User: The target is a DUF3853 family protein from Microbulbifer.

Target sequence: MRPINQKQPINPQFLYRASECARLFGVSLTTWWRWSSSGKTKRGVRLAPRIIVWEGEYLLELKHKLITCEEDC

Starting minibinder: SMNFSDETLMYIAAGSMLGMREGGEKERKKYMKLIKKVAKKIFGPHFEMTEENWEMIESMRQEVLEMDEEKAKALAEEVLNQ

A model of the two together, with the target as the first chain:
């Protein structure tokens, strides 16, 4: 697992686009969309017809889940 | 032959959507076929172009074109003309 950008913590009140989510979780943009499509992450909130975003609060919960999931998965 | 990296496949999909909107009817049909093929390569063989999935791909296109529209166009044209 590549390190997540250590200088930019997830702000629970921000809305993040897929490219930003990918950077935050240290994965490629394609991997992030694949996760969303397969249900590993929720599909995001439609802010506008062609704009899907994820809430920072959700991303924090997801990060915690992924870090601790090793035994529960 | 769709033996491209996941990132390249994403660029091909985005460029194909742009080509579909800018092209004539014949090219539009070819690009639609390419988009469907690439989407199944990225997301799996059972991926269907439902309204929800189409909206997801449109959002993906928007972000990819913001990164490098000319690359997306070039890759899509290259693959379409094979």
């Amino acid at each position: 697992m590549r390190p997540i950008n250590q200088k930019q913590p997830i702000n629970p009140q921000f809305l993040y686009r897929a490219s930003e989510c990918a950077r935050l979780f240290g994965v490629s943009l394609t991997t992030w969309w694949r996760w969303s499509s397969s249900g590993k992450t929720k599909r995001g909130v439609r802010l506008a017809p062609r704009i899907i975003v994820w809430e920072g609060e959700y991303l924090l919960e997801l990060k915690h889940k992924l870090i601790t999931c090793e035994e529960d998965c | 032959s769709m033996n491209f990296s996941d990132e390249t496949l994403m660029y091909i999909a985005a460029g194909s959507m742009l080509g579909m909107r800018e092209g004539g009817e014949k090219e539009r049909k070819k690009y639609m076929k390419l988009i469907k093929k690439v989407a199944k390569k990225i997301f799996g063989p059972h991926f269907e172009m439902t309204e929800e999935n189409w909206e997801m791909i449109e959002s993906m296109r928007q972000e990819v074109l913001e990164m490098d529209e000319e690359k997306a166009k070039a890759l899509a044209e290259e693959v379409l003309n094979q």

Expert: All structures and binding changes here are computed by a model, not measured.

User: With glutamine in place of the binder's Phe47, is binding tighter or looser than at the start?

Expert: Looser, by prediction. Phe47 sits in a loop and only grazes the target's Ser37, which hardly explains the loss. The variant cannot be placed reliably on the target, and Phe47 stays.

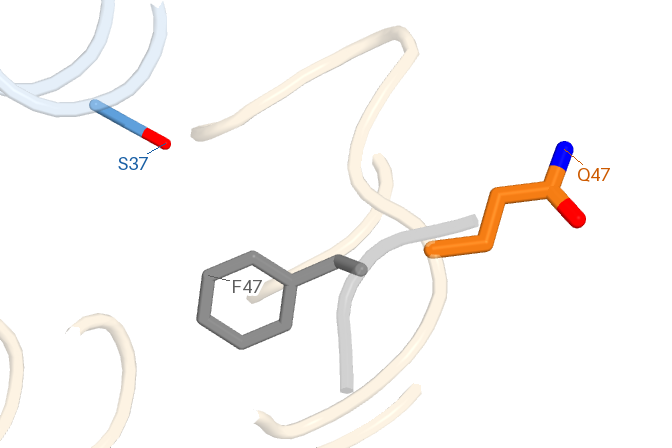
Glutamine (orange) in place of Phe47 (gray), with the target's Ser37 (blue). The close-ups each come from a single predicted structure, whose polar contacts are dashed; some don't hold up in repeat predictions, and the text doesn't count them.

User: Does the binder lose affinity with lysine in place of Glu78?

Expert: No, predicted affinity is preserved. Neither side chain at this helix 4 position keeps contact with the target, which probably makes the charge reversal harmless. The mutation is not kept.

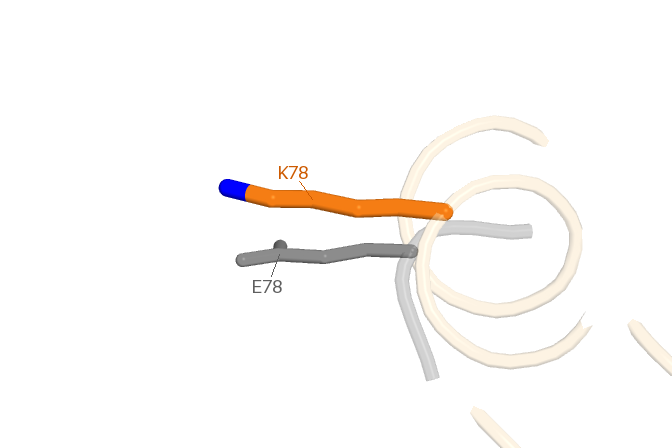
Lysine in place of Glu78, with no target residue nearby.

User: Would the binder hold on more firmly with arginine in place of Glu66?

Expert: No, less firmly in the model. Glu66, on helix 3, forms a salt bridge with the target's Arg17. The variant's pose is uncertain, but arginine would presumably turn that attraction into repulsion. Glu66 stays.

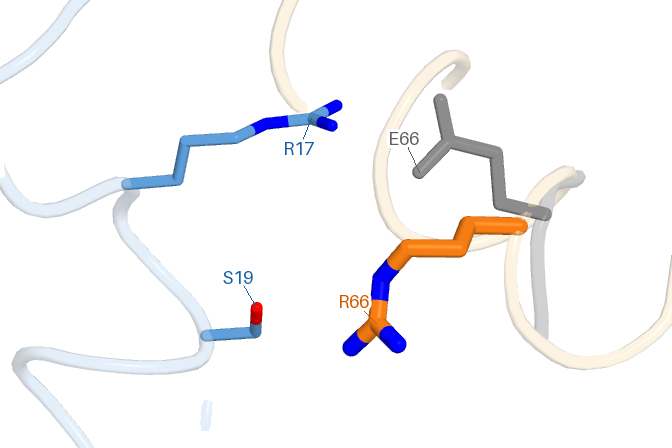
Arginine in place of Glu66, overlaid on the earlier pose, with the target's Arg17 and Ser19.

User: Does isoleucine in place of Glu55 tighten or loosen binding?

Expert: It tightens predicted binding. Glu55, on helix 3, rests against the target's Arg46 and pairs with its charge. Isoleucine gives up the salt bridge, still touches Arg46 and also reaches the target's Ile52, so added nonpolar contact may explain the gain. This becomes the best design so far.

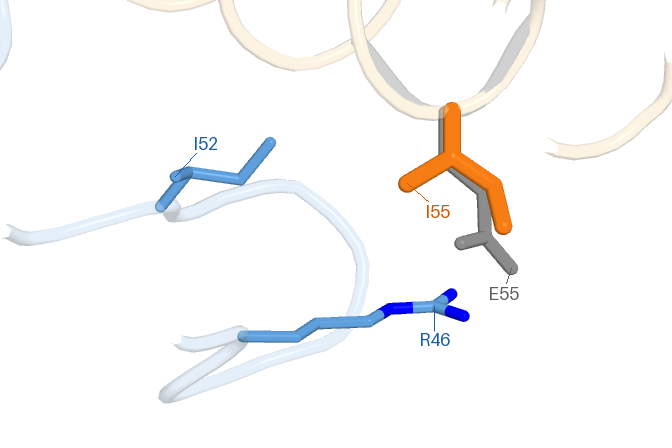
Isoleucine in place of Glu55, with the target's Arg46 and Ile52.

User: Is affinity lost with tyrosine in place of Phe43?

Expert: Yes, the predicted loss is large. Phe43, on helix 2, nestles against the target's Trp33, Arg34 and Ser37. Tyrosine adds only a hydroxyl, yet no dependable pose emerges, suggesting that this spot lacks room or a partner for the polar group. Phe43 stays.

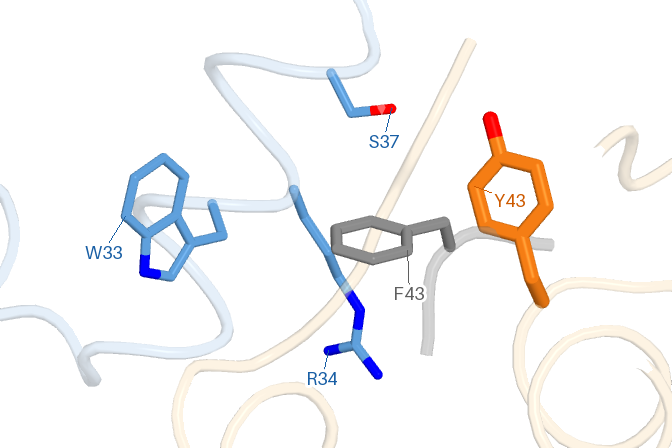
Tyrosine in place of Phe43, overlaid on the earlier pose, with the target's Trp33, Arg34 and Ser37.

User: Would aspartate in place of Lys26 give a firmer hold?

Expert: No, the modelled hold is about the same. This helix 2 position has no lasting target contact with either residue, so the negative charge seems too distant to benefit from the target's arginines. Lys26 stays.

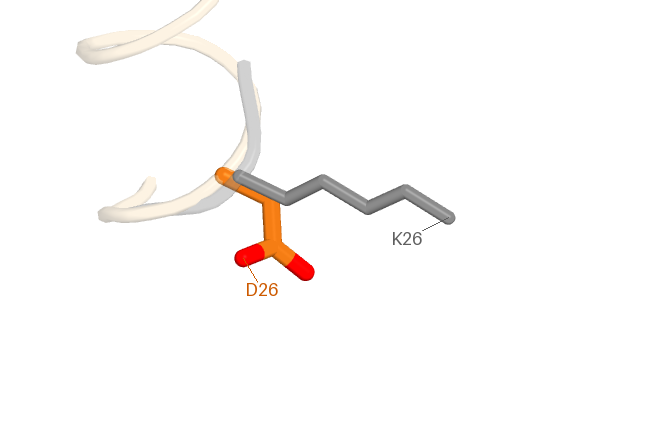
Aspartate in place of Lys26, with no target residue nearby.

User: With threonine in place of Asn53, is binding tighter or looser than in the best design so far?

Expert: Looser, the model predicts. Asn53, on helix 3, hydrogen-bonds to the target's Arg43. The shorter, branched threonine may miss that partner, though the variant's placement is too uncertain to tell. Asn53 stays.

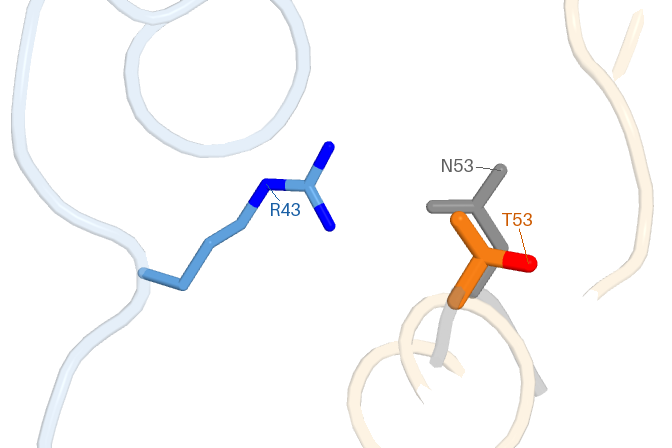
Threonine in place of Asn53, with the target's Arg43.

User: Does phenylalanine in place of Asp6 cost affinity?

Expert: Yes, computed affinity falls. Asp6, on helix 1, lies against the target's Thr30 and forms a salt bridge with its Arg34. The variant has no trustworthy pose, plausibly because a bulky, uncharged ring cannot replace that pairing. Asp6 stays.

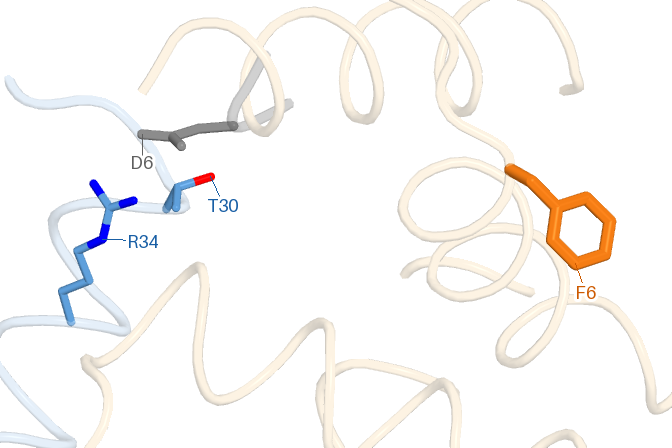
Phenylalanine in place of Asp6, overlaid on the earlier pose, with the target's Thr30 and Arg34.

User: Would the binder grip more firmly with serine in place of Arg61?

Expert: Yes, far more firmly by prediction. Arg61, on helix 3, puts a positive charge near the target's Arg50. Serine makes no steady contact, so the gain probably comes from relieving repulsion. The binder's Arg21 and Gln62 also settle against Arg50, and its Glu63 against the target's Ser19. This is now the best design so far, carrying Ile55 and Ser61.

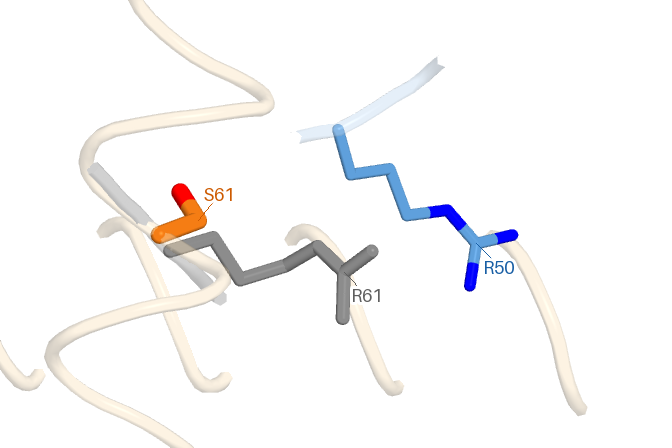
Serine in place of Arg61, with the target's Arg50.

User: Is binding tighter or looser with tyrosine in place of Met17?

Expert: Neither; it is predicted to be about equal. Met17, on helix 1, has no stable target contact, whereas tyrosine leans on the target's Arg50. The binder's Met67 gains contact with the target's Leu29, but the binder's Arg21 no longer rests on Arg50. These changes may cancel, and Met17 stays.

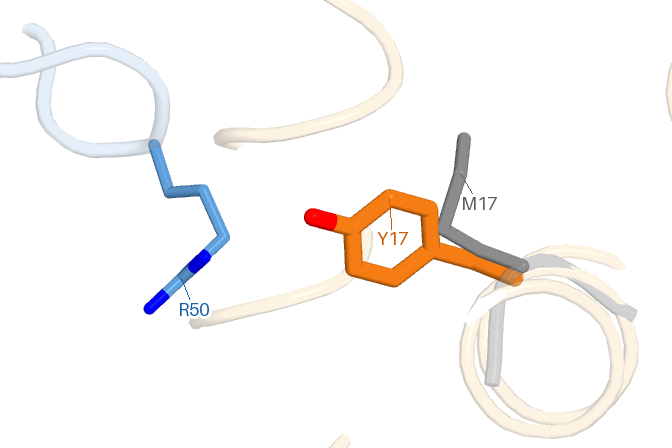
Tyrosine in place of Met17, with the target's Arg50.

User: Does putting glutamate back in place of Ile55 lose affinity?

Expert: No, modelled affinity is preserved. In the best design so far, Ile55 touches the target's Arg46 but no longer its Ile52. Glutamate keeps the Arg46 contact and restores the salt bridge. Isoleucine's earlier advantage thus seems to depend on its surroundings, though it is retained.

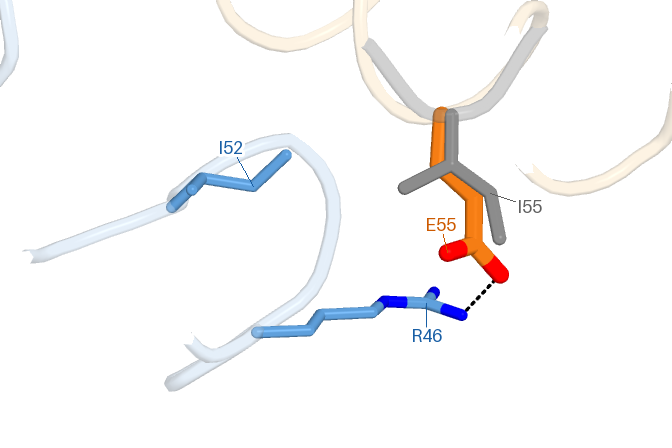
Glutamate in place of Ile55, with the target's Arg46 and Ile52.

User: Would leucine in place of Ile42 strengthen the hold?

Expert: No, it is expected to be about as firm. Both residues hydrogen-bond to the target's Arg34 through the backbone of helix 2, which likely explains why a similar side chain serves equally well. Ile42 stays.

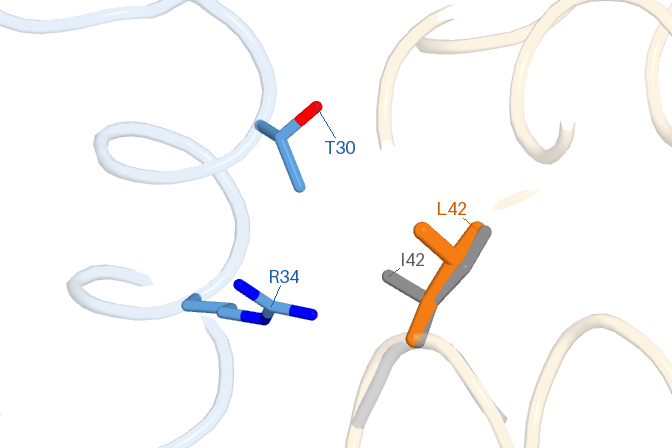
Leucine in place of Ile42, with the target's Thr30 and Arg34.

User: Does the variant with tyrosine in place of Gln62 bind more tightly or more loosely?

Expert: More loosely, by prediction. Either residue on helix 3 touches the target's Arg50. With tyrosine, the binder's Glu58 gains packing and a salt bridge with Arg50, but its Arg21 stops resting there, and its Ser59 loses contact with the target's Trp33. The larger ring may unsettle neighbouring packing. Gln62 stays.

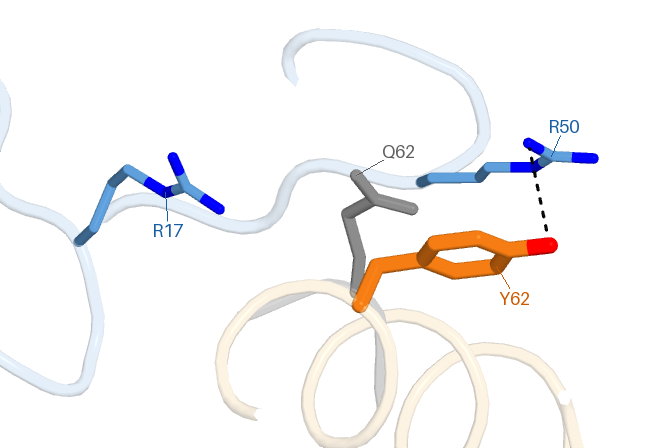
Tyrosine in place of Gln62, with the target's Arg17 and Arg50.

User: Does affinity drop with valine in place of Met60?

Expert: Yes, predicted affinity drops sharply. Both residues contact the target's Trp33 from helix 3, though the binder's Glu63 loses its packing against the target's Ser19. The contacts alone do not explain so large a loss. Short, branched valine may fill the space less well and suit a helix poorly. Met60 stays.

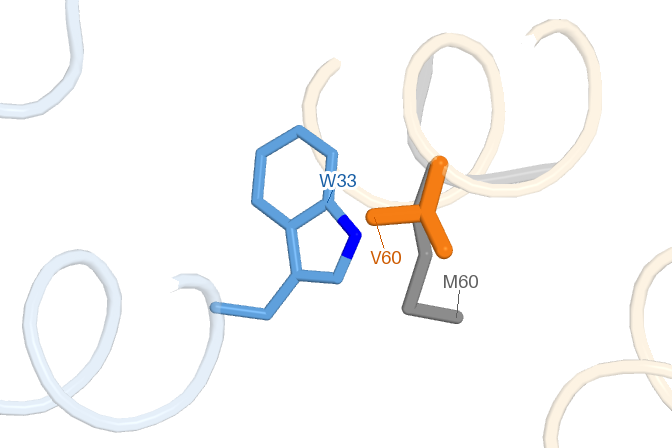
Valine in place of Met60, with the target's Trp33.

User: Would asparagine in place of Glu63 make the hold firmer?

Expert: No, the computed hold is weaker. From helix 3, Glu63 touches the target's Arg17, Ala18 and Ser19, hydrogen-bonding to the backbone of the latter two and to the Ser19 side chain. Asparagine trades all this for a hydrogen bond to the target's Trp33, probably lacking the reach and charge for the original site. Glu63 stays.

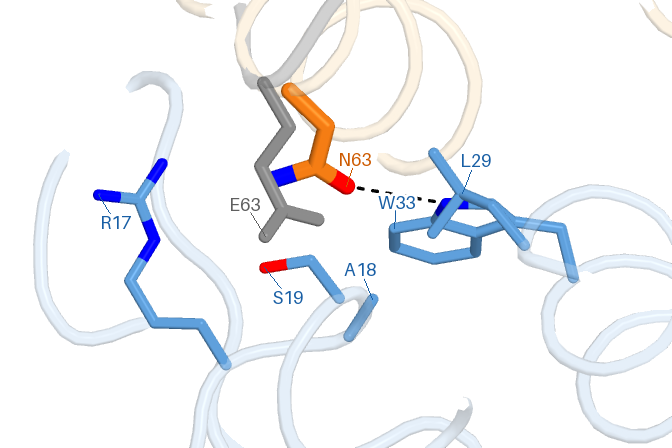
Asparagine in place of Glu63, with the target's Arg17, Ala18, Ser19, Leu29 and Trp33.

User: Does lysine in place of Glu51 make binding tighter or looser?

Expert: Neither; predicted binding is about the same. Although on helix 3, neither residue engages the target steadily, so charge here appears to matter little. Glu51 stays.

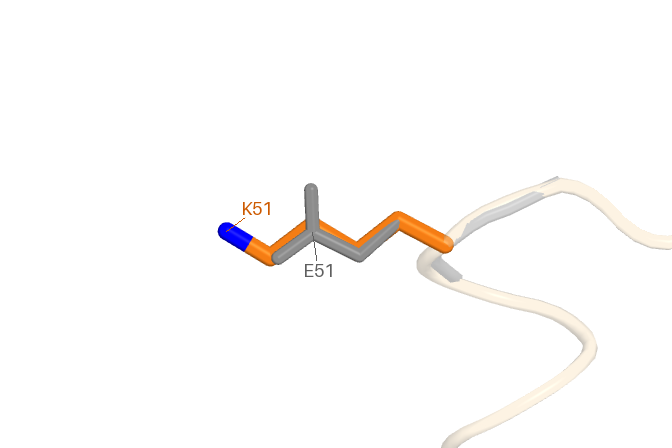
Lysine in place of Glu51, with no target residue nearby.

User: Which design is best overall?

Expert: The one with isoleucine in place of Glu55 and serine in place of Arg61. It is predicted to bind far better than the start, with a confidently modelled interface.

Final sequence: SMNFSDETLMYIAAGSMLGMREGGEKERKKYMKLIKKVAKKIFGPHFEMTEENWIMIESMSQEVLEMDEEKAKALAEEVLNQ

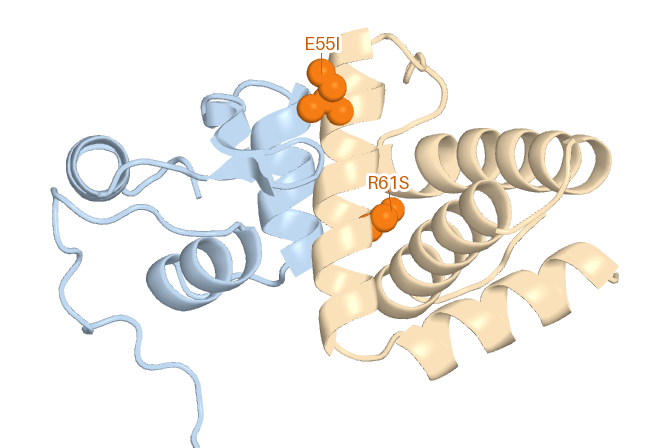
The final complex, with the target pale blue, the binder pale orange, and the binder's Ile55 and Ser61 as orange spheres.

User: What does this target want from a binder?

Expert: The predictions favor nonpolar packing around the target's Trp33, supplied by the binder's Phe43, Met60 and the untested Met56. Around that core, they favor acidic or polar partners for the target's arginines: binder Asp6 for Arg34, Asn53 for Arg43 and Glu66 for Arg17. The binder's long, acidic Glu63 suits the target's backbone at Ala18 and Ser19. Near the target's Arg50, small, neutral serine is strongly preferred to arginine at binder position 61, and with it present, position 55 accepts isoleucine or glutamate.

They argue against adding a hydroxyl at binder position 43, shortening the side chain at 60 or 63, putting a bulky ring at 62, or replacing the arginine partners at 6, 53 and 66. Reversing charges away from the interface brings no predicted gain.